# Editing a minibinder against a bacterial CENP-V/GFA domain-containing protein

The target is a bacterial CENP-V/GFA domain-containing protein.

Target sequence: MVRGSCLCGAVRFEIDQVRALTHCHCANCRKLTGAAFATYAHVDADKFRFVAGEDMTVAYESAPGSFRHRCKTCGCLTPGKASYLPTVSIPAGLLDDDPDVRPRLHVFTSSRAPWWTIQDDLPQHEKWVPGYEPKS

Starting minibinder, the first reference: GSMTPKELLEKQIELAKEIKEKSKNPEIIKKAEDFLEIEKEKLKEGATKEEVVLIAYSFHYYVMHDYEDELRQ

Backbone model:
């Protein structure tokens, strides 16, 4: 079990298992975090639960069905679920325990910050890894 | 609450129709049409959970992500 929390502790959650960690360099993620890239933990929705403060979050609808959530007290980006995805995306910096998985790759490097260079040897993808076809 | 594979496909279809109608970018419209066709077919056939997950992520990163960028501009 992996625990997580926002900066002020009002929003708290528990995770049975983290599926993967990924680094996203897209413009939305850079603006949302103010960082060179965002690291997300991907968790199946049935393996994630709020234990406090779900009602302490505010949502920003960046596109229909796509919501970004923040703690209304401290402003931390908090776990969010798009209405069309079966997983929860969690900013990895909110994890209070080691998830026992490590980042696997970088996505959307075509939008990377011009002032920072990737220093690891993980796979880099200009956009997403698989095609849009289910079987390819 | 987690959604069922059927509920996820139905939500994706709803959003793909909205994007097809409202986007001003022909490339995004074409991608939305492609996914709409796939999603409707899988809804009729009955898709496995893994098929729905793959479709959902591909829709998110190839259609919704681009549409978010369009709306931000």
């Amino acid at each position: 079990m992996v625990r997580g929390s926002c900066l002020c502790g009002a929003v708290r959650f528990e995770i049975d298992q983290v599926r993967a960690l990924t680094h996203c360099h897209c413009a939305n993620c850079r603006k949302l975090t103010g960082a060179a890239f965002a690291t997300y933990a991907h968790v199946d929705a049935d393996k994630f639960r709020f234990v406090a403060g779900e009602d302490m979050t505010v949502a920003y609808e960046s596109a229909p069905g796509s919501f970004r959530h923040r703690c209304k007290t401290c402003g931390c980006l908090t776990p969010g679920k798009a209405s069309y995805l079966p997983t929860v995306s969690i900013p990895a910096g909110l994890l209070d325990d080691d998830p026992d998985v490590r980042p696997r790759l970088h996505v959307f490097t075509s939008s990377r910050a011009p002032w920072w260079t990737i220093q690891d040897d993980l796979p880099q993808h200009e956009k997403w890894v698989p095609g849009y076809e289910p079987k390819s | 609450g987690s959604m069922t594979p059927k509920e996820l496909l139905e939500k994706q279809i709803e959003l793909a129709k909205e994007i097809k109608e409202k986007s001003k970018n022909p490339e995004i419209i074409k991608k939305a049409e492609d996914f709409l066709e796939i999603e409707k077919e899988k809804l009729k056939e009955g898709a496995t959970k893994e098929e729905v997950v793959l479709i959902a992520y591909s829709f998110h990163y190839y259609v919704m992500h681009d549409y978010e960028d369009e709306l931000r501009q």

All structures and effects described here come from computational prediction, and none is measured.

1. What do Y57M and M64I do together in the binder's third helix? The mutant is predicted to be about level with the reference, and neither edit is kept. Methionine 57 meets target W128 but gives up the tyrosine's contact with target L85 and hydrogen bond to T87. Isoleucine 64 holds target Y84 but leaves A63. Gains and losses may offset each other.

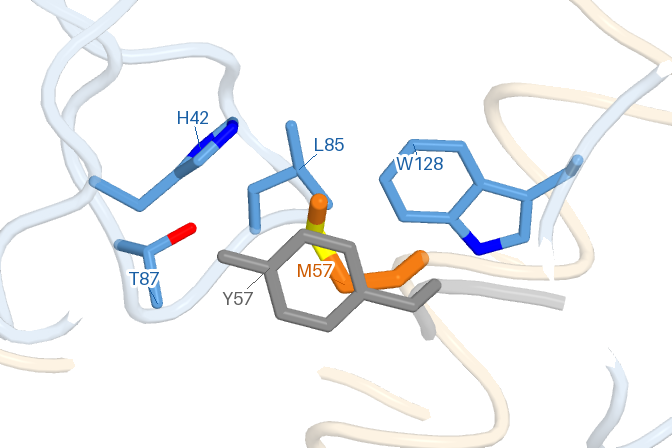
Y57M beside target H42, L85, T87 and W128, with the old side chain gray, the new one orange and target residues blue. Each close-up shows one of several predicted models, with close polar atoms joined by dashes; the description keeps to bonds found in a majority of the models.

2. How does M3Y, in the binder's opening loop, fare? It makes no appreciable predicted difference and is dropped. Methionine only grazes target S83, while tyrosine rests against target K81. This peripheral contact seems to add little.

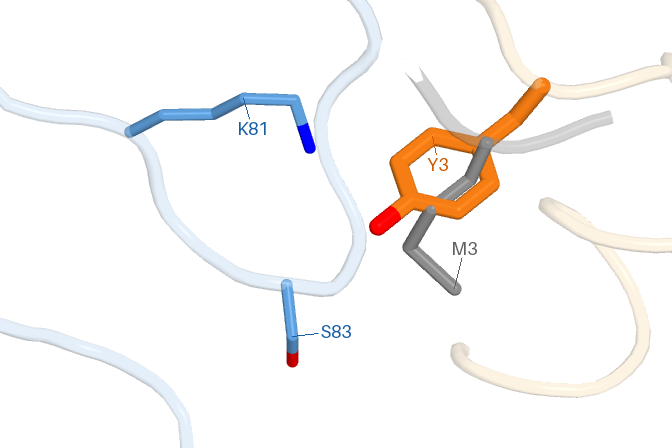
M3Y with target K81 and S83.

3. What follows from K31N in helix 2 and E68N in helix 3? The pair brings a predicted gain and becomes the reference. Asparagine 31 removes a positive charge near target K127 and touches P134. Asparagine 68 keeps a hydrogen bond to target S62 but loses those to N28 and S66, along with the salt bridge to target R68. Binder K30 gains a hydrogen bond to the backbone of target K135. Relief of repulsion may help, but neither edit is tested alone.

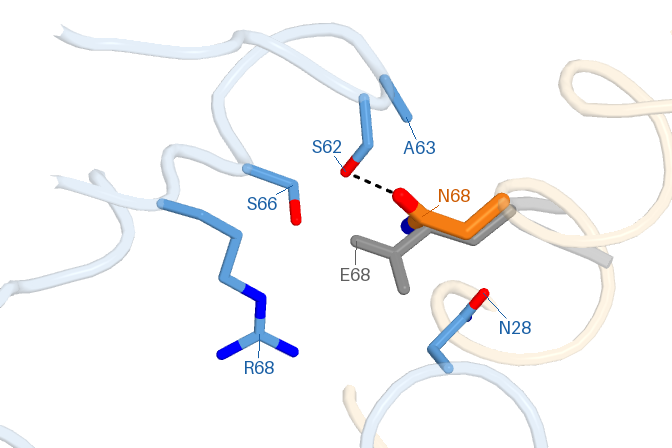
E68N with target N28, S62, A63, S66 and R68.

4. How does the design respond to K42L in helix 2? The result is a predicted loss, so lysine stays. Either side chain only brushes target Y132. The cost may be indirect, since hydrogen bonds from binder S58 to target W128 and from binder D69 to target N28 disappear.

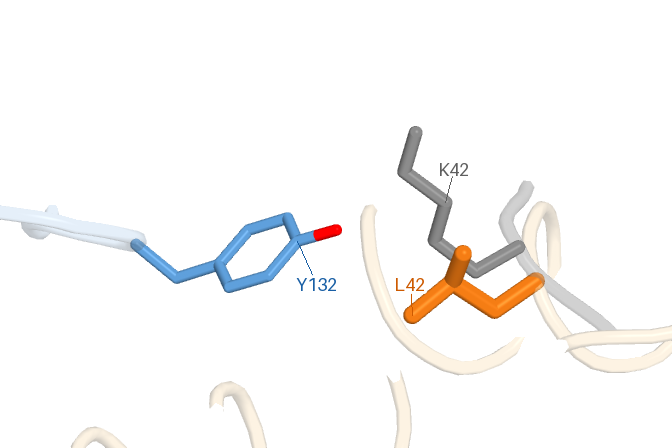
K42L with target Y132.

5. What is the effect of K30Q, also in helix 2? The prediction is essentially unchanged, and the reference stands. Lysine hydrogen-bonds to the backbone of target K135, whereas glutamine merely skims target S136. That bond appears dispensable.

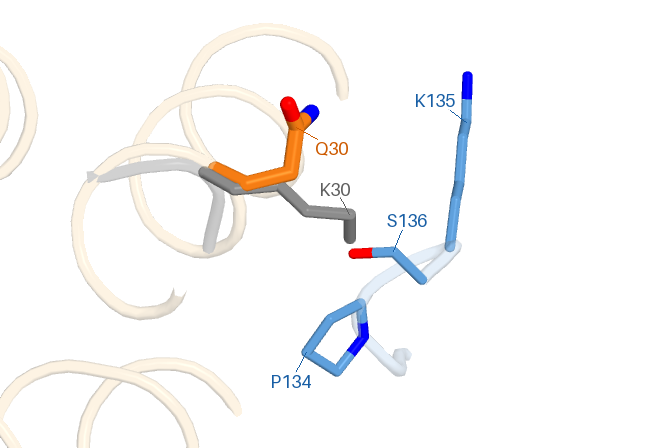
K30Q with target P134, K135 and S136.

6. What happens with E18Y in helix 1? This mutant shows a predicted loss and is set aside. Glutamate and tyrosine both lie against target P64, so the ring finds no new partner. The contacts do not explain the decline.

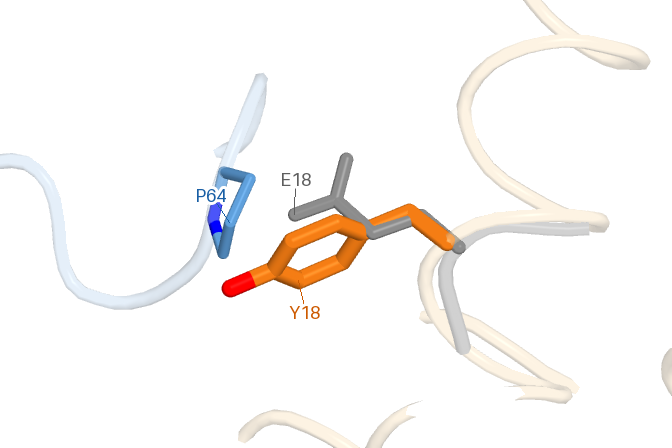
E18Y with target P64.

7. What does K42M do in helix 2? It gives a predicted loss and is not kept. The faint contact with target Y132 fades, binder F35 also leaves Y132, and binder S58 loses its hydrogen bond to target W128. Both hydrophobic replacements cost that bond, which suggests that lysine helps indirectly to position this part of the binder.

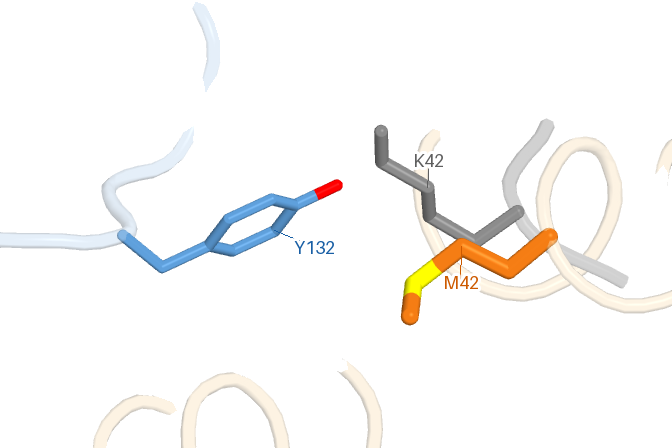
K42M with target Y132.

8. How does V53Y in helix 3 compare with the reference? It yields a predicted gain and is carried forward. Valine reaches only target P86, while tyrosine spans P86 and R19. Binder L54 also gains contact with target W128, and binder Y57 with P86. The larger side chain probably covers surface that valine leaves open, and an aromatic ring suits both proline and arginine as neighbours.

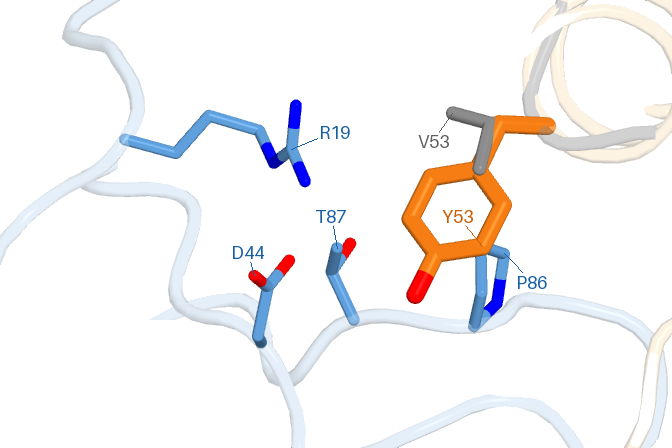
V53Y with target R19, D44, P86 and T87.

9. What comes of Y61N, midway along helix 3? A predicted loss follows, and tyrosine is retained. Its ring nestles against target V107, F108 and W128. Asparagine forms hydrogen bonds with target K127 and W128 but no longer reaches V107 or F108. The polar contacts apparently cannot replace a ring on this hydrophobic patch.

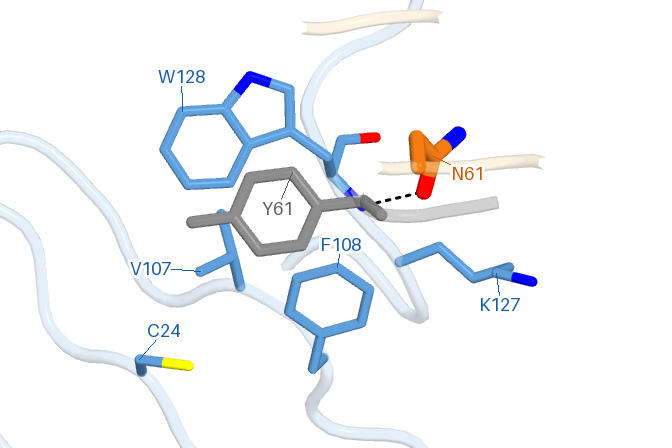
Y61N with target C24, V107, F108, K127 and W128.

10. Where does E37H, in helix 2, leave the design? The mutant is discarded with a predicted loss. Glutamate forms a salt bridge with target K135, while histidine makes no lasting contact with the target. Removing the negative partner for that lysine is the likely cost.

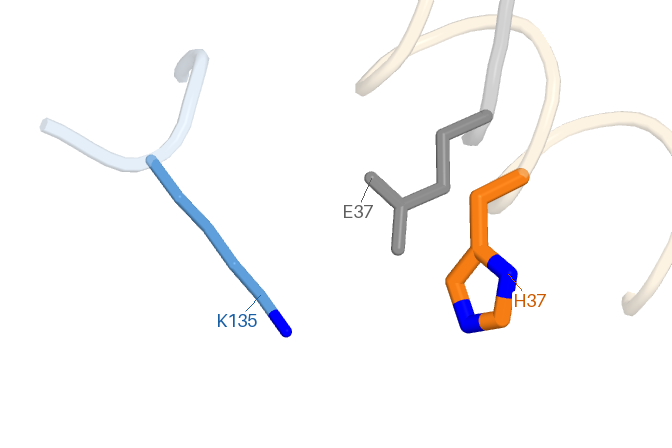
E37H with target K135.

11. What does F59M change in helix 3? The outcome is a predicted loss, so the reference holds. Phenylalanine sits against target Y84, and methionine fails to keep that contact. Binder N68 also loses its hydrogen bond to target S62. A flexible chain may support Y84 less well than a flat ring.

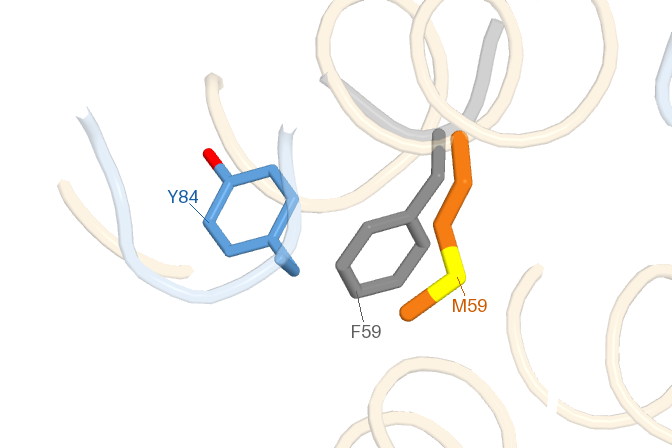
F59M with target Y84.

12. How do M3L in the opening loop and F59W in helix 3 perform together? They produce a large predicted loss, and both are dropped. Position 3 remains marginal, and tryptophan still meets target Y84. However, binder L54 and S58 lose their contacts with target W128, and binder Y61 leaves target V107. The bulkier ring may shift helix 3, though its effect cannot be separated from that of M3L.

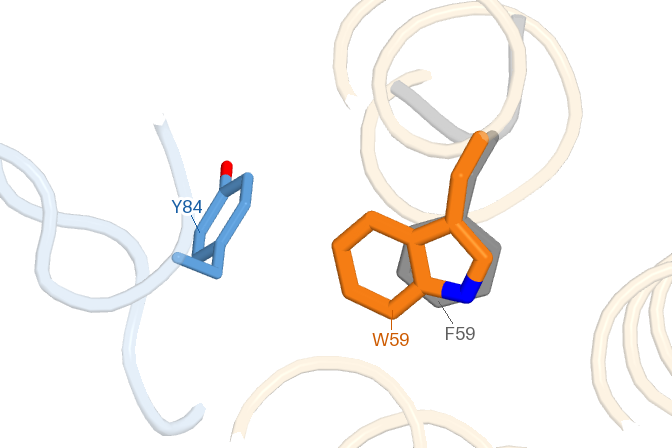
F59W with target Y84.

13. What results from A56S in helix 3? The predicted gain is large, and this mutant becomes the reference. Like alanine, serine only lightly touches target Y84, L85 and P86. Elsewhere, binder L8 regains target Y84, binder Q12 hydrogen-bonds to its backbone, and binder Y53 reaches target W128, while binder F35 and I38 leave target Y132. A subtle repositioning is possible, but the same L8 and Q12 contacts arise with M3L and F59W, so they alone do not explain the gain.

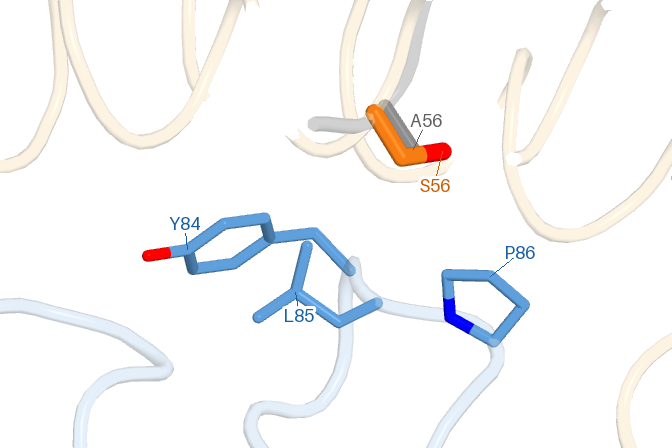
A56S with target Y84, L85 and P86.

14. How does H60F, in the same helix, turn out? It causes a large predicted loss, and histidine stays. Histidine hydrogen-bonds to target Y84 and fits against both Y84 and L85. Phenylalanine keeps only the nonpolar contact with Y84. The site seems to need a ring that can also form a hydrogen bond.

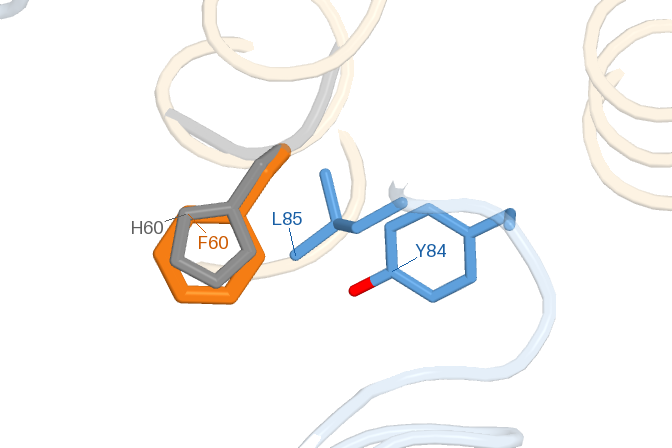
H60F with target Y84 and L85.

15. What happens when helix 2 carries D34F? The design registers a predicted loss, and the edit is left behind. Aspartate lies along target P134 and K135 and hydrogen-bonds to the K135 backbone. Phenylalanine touches target E133 and P134 instead, and the salt bridge from binder E37 to K135 also goes. Losing both polar links probably outweighs the added hydrophobic contact.

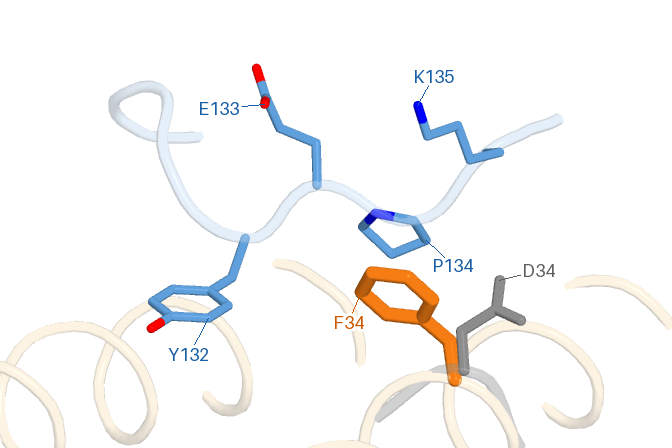
D34F with target Y132, E133, P134 and K135.

16. What does E51R do near the start of helix 3? A large predicted loss leaves the reference in place. Glutamate hardly reaches target Y132, and arginine has no stable target partner. Binder K11, K30 and N31 lose contacts with target S83, K135 and P134, respectively. Reversing the charge may disturb the binder's fold or placement, but the local contacts do not account for so large an effect.

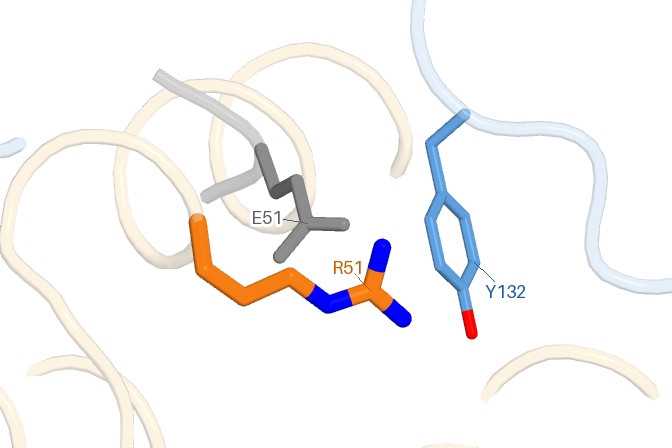
E51R with target Y132.

17. What is the effect of Y62N in helix 3? This mutant suffers a large predicted loss and is not adopted. Tyrosine lies against target K127, E133 and P134, and asparagine holds none of them. Binder K30 also loses its hydrogen bond to target K135. The broad ring probably helps to seat the target's C-terminal loop.

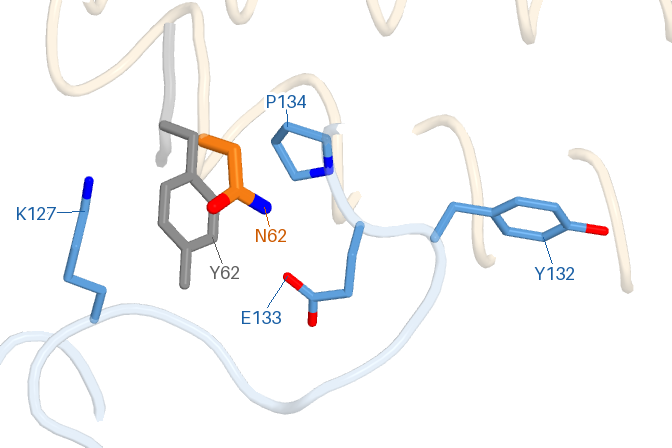
Y62N with target K127, Y132, E133 and P134.

The best design overall carries K31N, V53Y, A56S and E68N. It shows a large predicted gain over the start, and its interface is modelled with confidence.

Final sequence: GSMTPKELLEKQIELAKEIKEKSKNPEIIKNAEDFLEIEKEKLKEGATKEEVYLISYSFHYYVMHDYNDELRQ

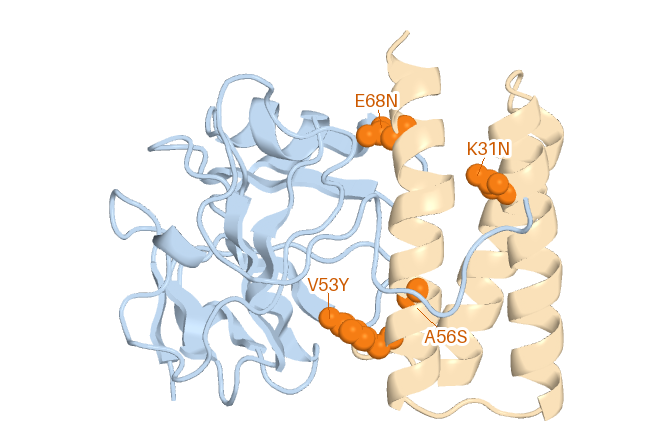
The whole final complex, with the target pale blue, the binder pale orange and side chains that differ from the start as orange spheres.

The predictions favor a binder whose third helix presents rings to several parts of this target. Around target Y84, L85 and P86, they favor phenylalanine at binder position 59, a hydrogen-bonding histidine at 60 and a small serine at 56, with binder L8, K11, Q12 and L15 alongside. Tyrosine suits binder position 53, where it covers target R19 and P86, and position 61, where it covers target V107, F108 and W128.

Along the target's C-terminal loop, the predictions favor tyrosine at binder position 62 and acidic side chains at 34 and 37, facing target K135. Asparagines at binder positions 31 and 68 are favored as a pair, while the edits tried at 3, 30, 57 and 64 make little difference.

The changes to avoid are small polar replacements for binder Y61 or Y62, removal of the hydrogen bond at H60, methionine and possibly tryptophan at 59, and loss of the acids near target K135. Binder E18, K42 and E51 are also best retained on these predictions, even though they make little direct contact with the target.